The binder covers a largely helical surface, edged by loops, on a putative nucleic acid-binding PIN domain protein from Nitrosomonadales. All structures and binding effects described here come from a predictive model, with none measured in a laboratory.

Target sequence: MPAKAFIDTNIVIYSLGPNSAKATLAAPLFADHPTISTQVLSETANVARKKLAMPLSEIGKLLAMLEATCRVEIVTPATMHRALDISGRHGFSWFDSLIVASALEAGCDALYTEDLQHGQVLEGKLTVTNPFSV

Starting nanobody: QVQLQESGGGLVQPGGSLRLSCAASGSISEIYMIGWYRQPPGKQREWVATILDFGYKNYADSVKGRFAISRDNAKNTVYLQMNDLKPEDTAVYYCNAIAPGSSSWGQGTQVTVSS

The predicted pose of the binder on its target:
Amino acid sequence: MPAKAFIDTNIVIYSLGPNSAKATLAAPLFADHPTISTQVLSETANVARKKLAMPLSEIGKLLAMLEATCRVEIVTPATMHRALDISGRHGFSWFDSLIVASALEAGCDALYTEDLQHGQVLEGKLTVTNPFSV
Amino acid sequence: QVQLQESGGGLVQPGGSLRLSCAASGSISEIYMIGWYRQPPGKQREWVATILDFGYKNYADSVKGRFAISRDNAKNTVYLQMNDLKPEDTAVYYCNAIAPGSSSWGQGTQVTVSS
């Protein structure tokens, strides 16, 4: 198992069960004390409100539970400058570049996401893992 | 480490009901998420329902409106109430608990829906 894993927002959302097959694969990832960021928290809250119709009081409890379960990296101006470098080097979207920057700053070995190439190794350290691919 | 034991499976006619129980050997107040999964004959295990520690619940589309997940902290037990059962609900049903630092599975309970 990777020593330190970063979880992207869509993995969090799938763990809540909107898709049966993806929920089965996403939910166990939270047993290993994964890393997320304040960007992931923010995006999760937005999706929970808009797509899951979750009341604001329940969103607050969901965020608190994620904070208790996961390590939370704070997105800072330094994170954003690192994201600019990553975007320039790899051509990723801005939000994907921020996720990669956060994972690298946290010292993660794996990034769990649906949105980047499965198996790609970034910056010689971070392996992209799509838990839904073969 | 939480140990889980499922019970309540059996043979029922289509349209019938069963209530499955998942009893935990430790405190479930530290558990982030409890889920019910099922493995139909010859198929891979699939997700059925999830309950979070604050009471948020979600269901697979195939069971929504027919199944209800709940938890009773006093009994350290999570339930799956299955109503309007159909032959396609035939499977071994497993519960899974996710807590900080661990993931635990029960041994399963058989549900057979047969006309």

Numbering is sequential along each chain, and residues belong to the binder unless marked as the target's. Each candidate is made from, and compared with, the current lead, the best design so far.

The starting design has no reliable placement on the target, so none of its contacts can be assigned. What does L52W/F54L/N58E do to its binding loop CDR2?

Result: The calculation disfavors it. The binder still has no dependable position, so no contact explains the decline.

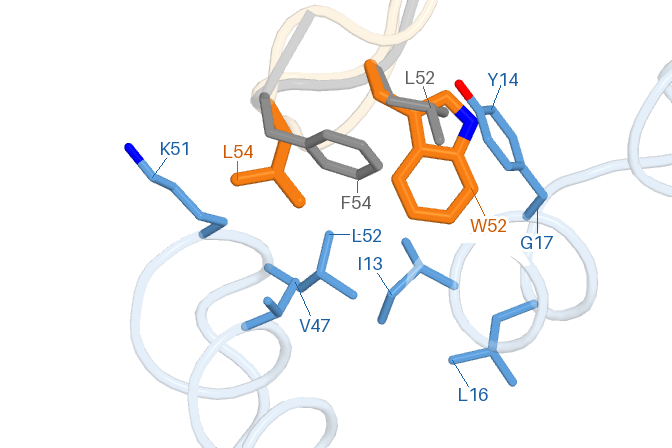
L52W and F54L near target Y14, L16 and K51, with old side chains gray, new ones orange and target residues blue. Here and below, any dashes link polar atoms that lie close in one sampled model; the description keeps to bonds found in a majority of the models.

How does I98L fare, moving a side-chain branch at a CDR3 position with no established partner?

Result: It is expected to hurt. The binding geometry remains uncertain, as does the reason.

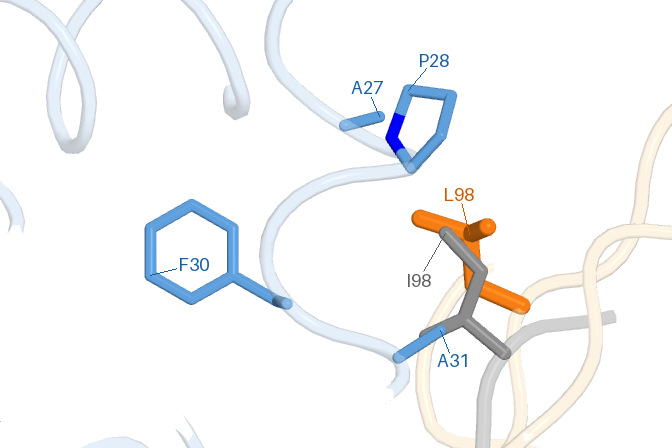
I98L beside target A27, F30 and A31.

What about F54Y/G101N, which adds polar groups to CDR2 and CDR3 where contacts are likewise undefined?

Result: This candidate is less likely to bind, by the model. It too finds no settled position, and the substitutions cannot be judged separately.

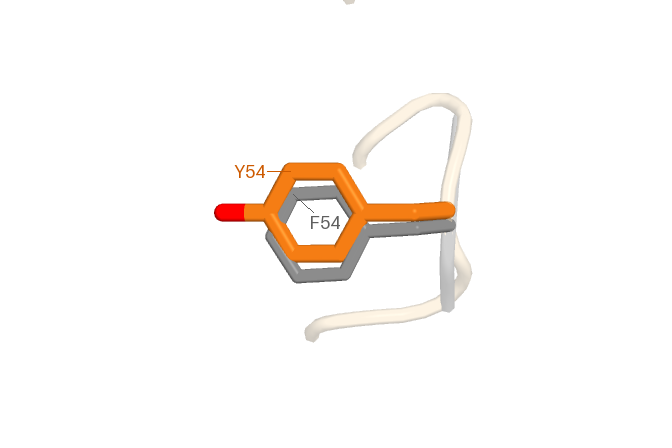
F54Y, with no target residue close enough to draw.

Y56W/I98L/P100A enlarges a CDR2 ring and alters two CDR3 residues, all without known partners. What happens?

Result: The calculation favors it, and it becomes the current lead. W56 lies against target L16, L52 and M54, L98 meets target F30, and A100 has no consistent partner. The broad indole plausibly suits that hydrophobic cluster. I98L alone was disfavored, so the gain seems to need one or both of the other substitutions.

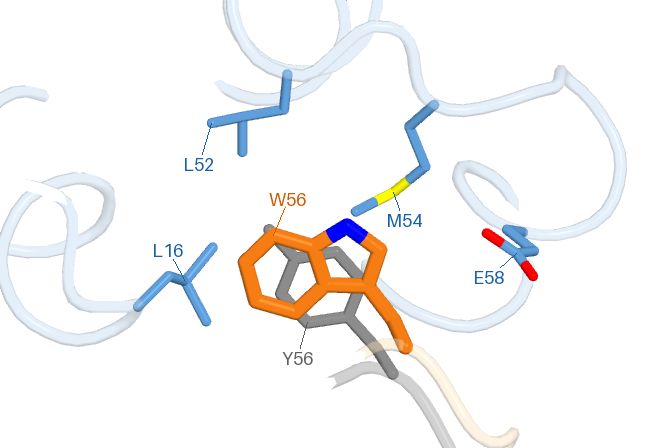
Y56W among target L16, L52, M54 and E58.

A99, in CDR3, makes no lasting contact with the target. What follows from A99G?

Result: It is predicted to stabilize the complex greatly and is carried forward. G99 only grazes target T69, but the framework engages: W47 meets target L16, and D61 rests against target P18 with a hydrogen bond between their backbones. Contacts from Y32 to target T69, Y37 to target T24 and L98 to target F30 disappear. Glycine's backbone freedom may let the whole binder seat differently.

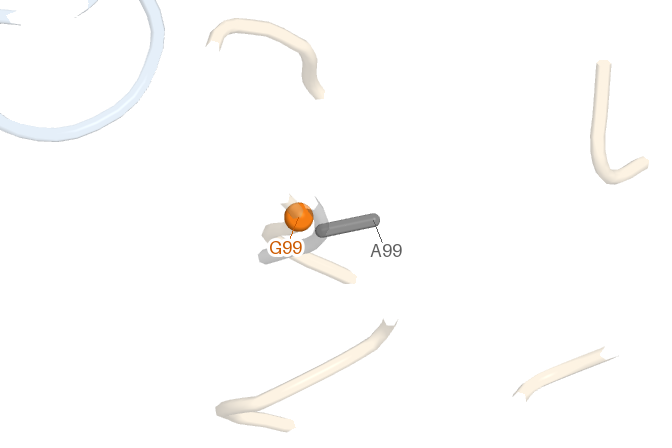
A99G, with no target residue within drawing range.

N58 hydrogen-bonds to the backbone of target L16, Y59 brushes target P18, and L98 sits against target A31. How does N58F/Y59F/L98Q compare?

Result: It is expected to be a much weaker binder, and its placement becomes unreliable. Phenylalanine cannot make the asparagine's hydrogen bond, and glutamine brings polarity to a nonpolar contact. Either could contribute.

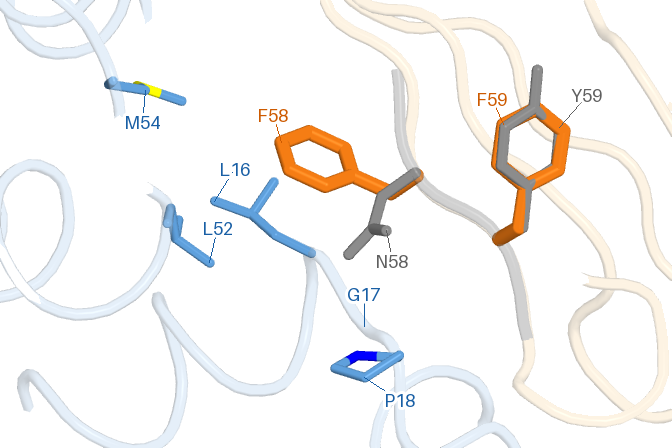
N58F and Y59F near target L16, G17 and P18.

E30, in CDR1, has no regular partner on the target. What does reversing its charge with E30K do?

Result: The calculation strongly disfavors it. K30 has no partner either, yet D61 loses its hold on target P18, and L98 shifts from target A31 to A27. The effect appears indirect, and local contacts do not explain it.

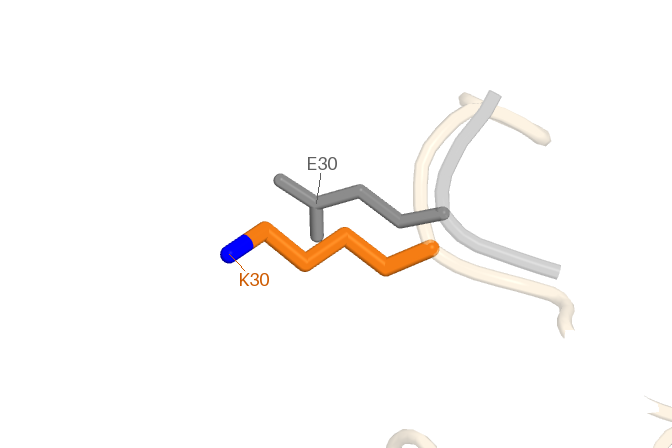
E30K, with no target residue near enough to show.

L52 touches target L16 and M65, F54 lies along target E58, K61 and L62, and S102 shares a backbone hydrogen bond with target A31. What is the effect of L52Y/F54H/S102I?

Result: It is predicted to destabilize the complex severely, leaving no trustworthy geometry. Tyrosine may crowd the leucine's space, and histidine offers less nonpolar surface, though neither is tested alone.

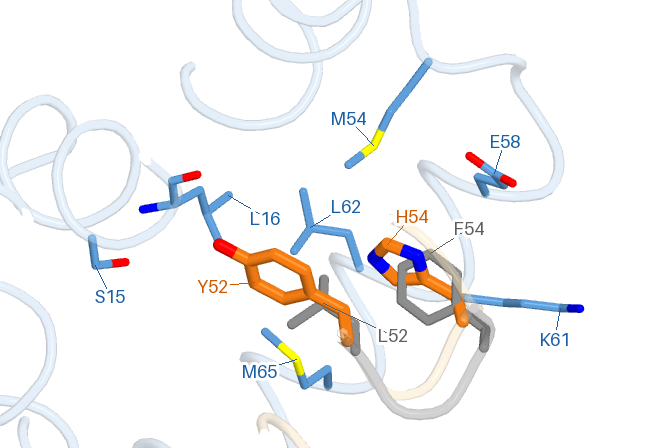
F54H and L52Y near target L16, E58, K61, L62 and M65.

Y32 rests on target M65 and A68, while the S102 backbone bonds to target A31. How does Y32D/S102R fare?

Result: By the model, binding is far less likely, and the binder loses its defined position. Trading an aromatic ring for a short, charged side chain probably suits that nonpolar patch poorly, although arginine may share the blame.

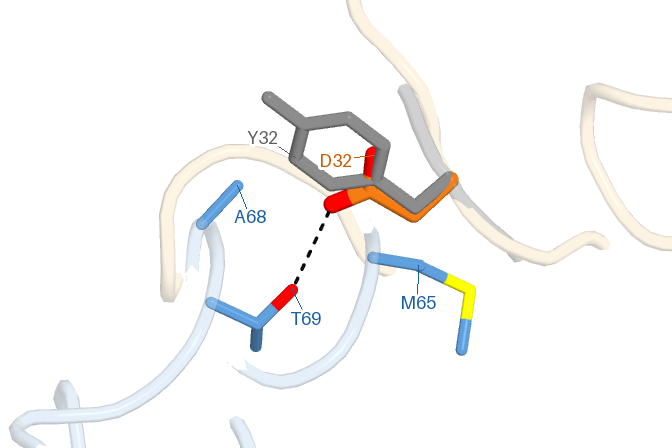
Y32D beside target M65, A68 and T69.

M33 lightly contacts target L16 and M65, and F54 covers target E58, K61 and L62. What comes of M33I/F54W?

Result: The pair is expected to hurt badly, and the model can no longer place the binder with confidence. Both residues stay hydrophobic, which suggests that shape matters: the branched isoleucine or the larger ring may fit poorly.

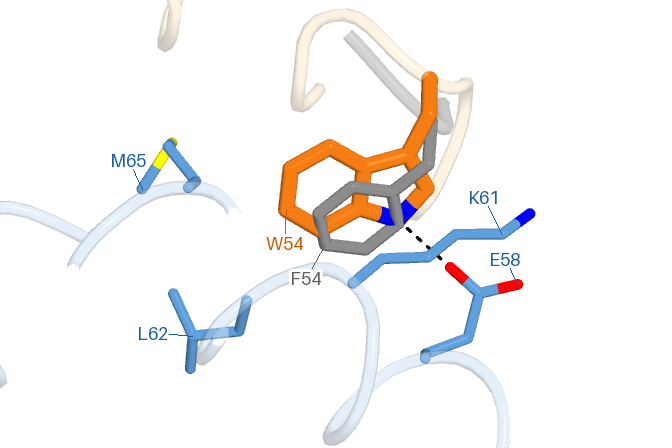
F54W beside target E58, K61, L62 and M65.

Y32F/S102T removes a hydroxyl from the ring touching target M65 and A68, and adds a methyl to the serine bonded to target A31. How does it compare?

Result: A much weaker binder is expected. F32 moves to target L62 and M65, and T102 merely skims target A31. D53, L98 and Y37 gain contacts with target M65, A27 and T24 respectively, but W47 leaves target L16 and T24, and D61 loses its hydrogen bond. Even conservative substitutions can apparently shift the whole interface.

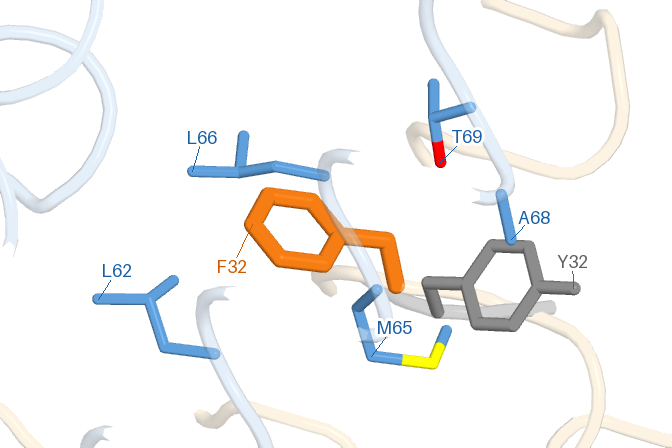
Y32F among target L62, M65, A68 and T69.

I34, in CDR1, does not consistently reach the target. What happens with the smaller, more polar side chain of I34T?

Result: It is strongly disfavored by the calculation. T34 also stays clear of the target, but W47 loses target L16, P18 and T24, despite new contacts for Y32, Y37 and W56. This position usually faces a nanobody's core, so the isoleucine may support the binding loops from within.

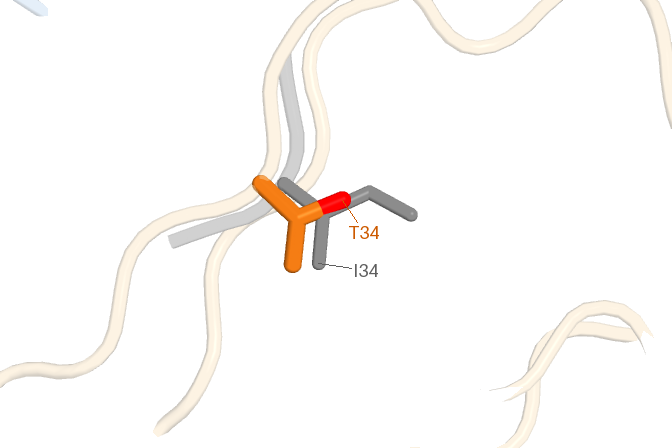
I34T, with no target residue in drawing range.

A100 just reaches target A68. What does the larger hydrophobic side chain of A100I do?

Result: The model predicts a large destabilization. I100 contacts target H33 and T69, and L98 regains target F30, but W47 loses target L16 and P18, and Y32 trades target A68 for T69. The added bulk may lever the framework away.

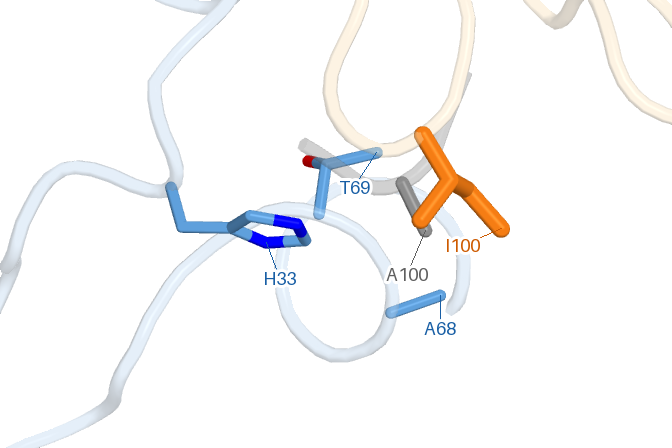
A100I near target H33, A68 and T69.

L98 touches target A31, the S102 backbone bonds to that same residue, and A100 grazes target A68. How does L98I/A100L/S102F fare?

Result: It is much less likely to bind, by the model. I98 spans target A27, F30 and A31, L100 meets target H33, and F102 keeps only a light touch on target A31. Again Y37 meets target T24 while W47 loses contacts, here with target L16, P18 and T24. A bulkier CDR3 seems to gain local packing at the framework's expense.

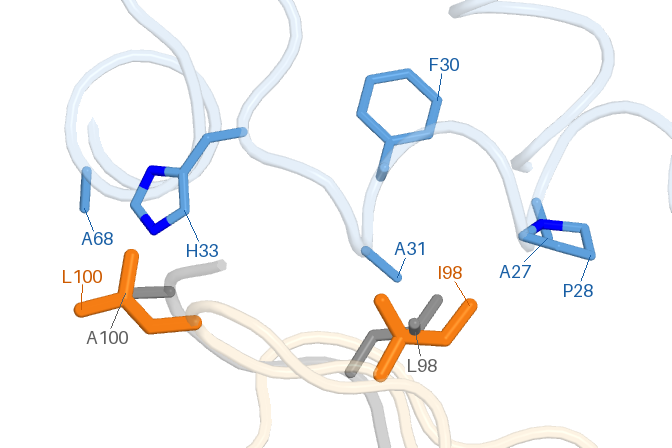
L98I and A100L near target A27, F30, A31 and H33.

Y59, at the end of CDR2, makes glancing contact with target P18. What is the effect of Y59Q?

Result: It is expected to help and joins the current lead. Q59 touches target P18 just as lightly, while Y32 gains target T69 and W56 gains target E58. A small adjustment in seating is plausible, but the contacts at position 59 do not explain the gain.

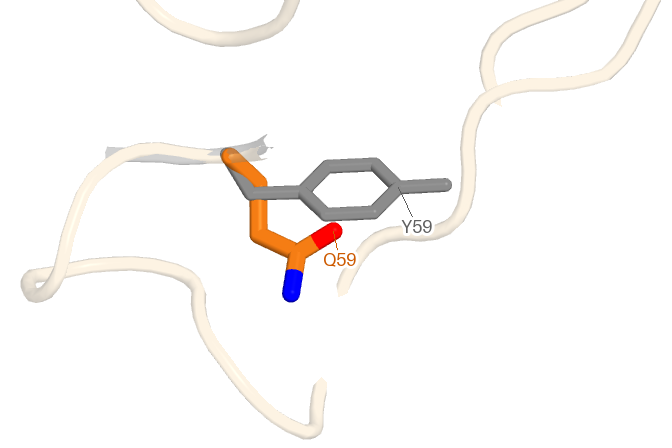
Y59Q, with no target residue close enough to show.

M33 brushes target L16, W56 covers target L16, L52, M54 and E58, and N58 bonds to the target L16 backbone. What does M33I/W56Q/N58L do?

Result: It is predicted to weaken binding greatly, with no dependable placement left. Removing both the broad ring and the hydrogen-bonding amide probably undermines the grip around target L16, though the individual costs are unknown.

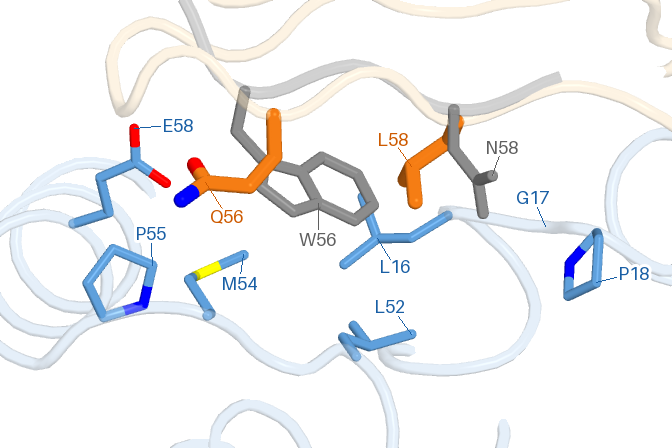
W56Q and N58L near target L16, L52, M54 and E58.

F54 lies against target E58, K61 and L62, and L98 against target F30 and A31. How do the charges introduced by F54K/L98D fare?

Result: The calculation heavily disfavors them, and the binder's position becomes uncertain. Lysine could in principle pair with target E58, but it also approaches target K61, while aspartate would face nonpolar residues. Lost hydrophobic packing is a likely cause.

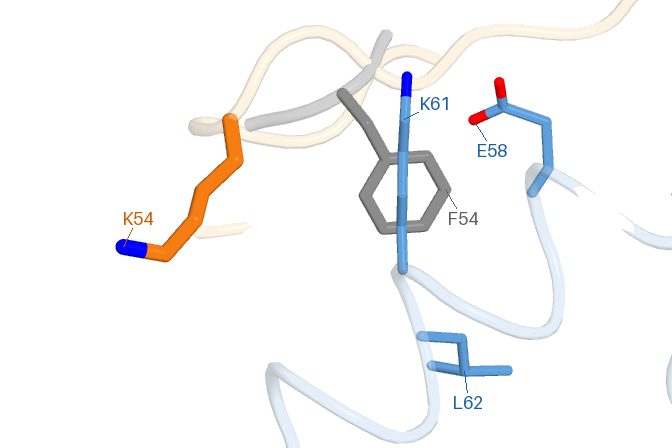
F54K beside target E58, K61 and L62.

E30 still lacks a partner, and S102 now only skims target A31. What happens with E30K/S102G?

Result: The pair is expected to give a stronger binder and is kept. K30 makes no lasting contact, G102 lightly touches target A31 and H33, and L98 gains target T69. Glycine may ease the fit of CDR3. However, it is never tested alone, and E30K was disfavored in a lead lacking Q59, so the credit cannot be assigned.

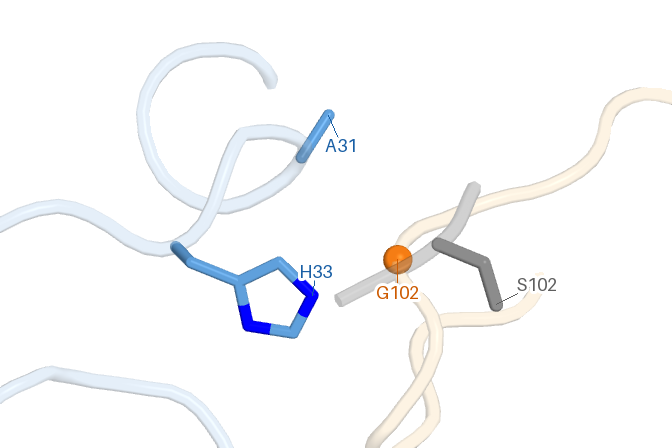
S102G beside target A31 and H33.

That candidate is the best overall, with a confidently modelled interface and far better predicted binding than the start. It carries E30K/Y56W/Y59Q/I98L/A99G/P100A/S102G.

Final sequence: QVQLQESGGGLVQPGGSLRLSCAASGSISKIYMIGWYRQPPGKQREWVATILDFGWKNQADSVKGRFAISRDNAKNTVYLQMNDLKPEDTAVYYCNALGAGGSSWGQGTQVTVSS

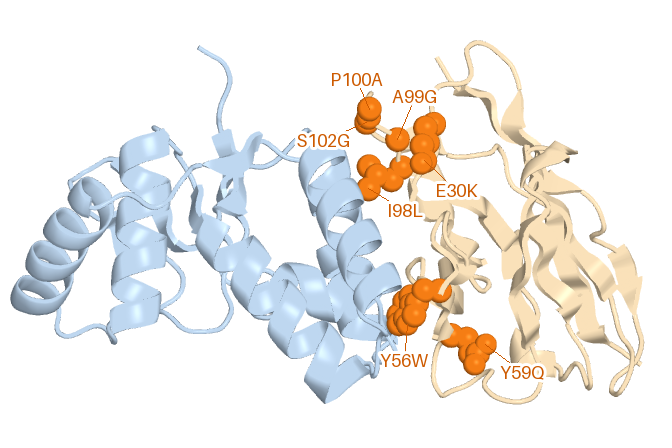
The final complex, with the target pale blue, the binder pale orange and side chains that differ from the start as orange spheres.

For this target, the predictions favor hydrophobic cover around target L16, supplied by W47, L52 and a broad ring at 56, with N58 hydrogen-bonding to the target backbone. Framework W47 also spans target G17, P18, S20, A23 and T24, forming backbone hydrogen bonds with target S20 and T24, while D61 rests on target P18. Aromatic F54 lies along target E58, K61 and L62, and Y32 covers target M65, A68 and T69. These side chains are mostly supported by their contacts and by combined substitutions, so their separate contributions remain uncertain.

In CDR3, the model prefers leucine at 98, against target F30 and T69, followed by small residues: glycine at 99, alanine at 100 with a backbone hydrogen bond to target H33, and perhaps glycine at 102, next to the contact between S103 and target A31. It also favors glutamine at 59 and isoleucine at 34. The calculations argue against bulk at 100, charged replacements at 32, 54 or 98, and extra local contacts that cost W47 its hold on the target.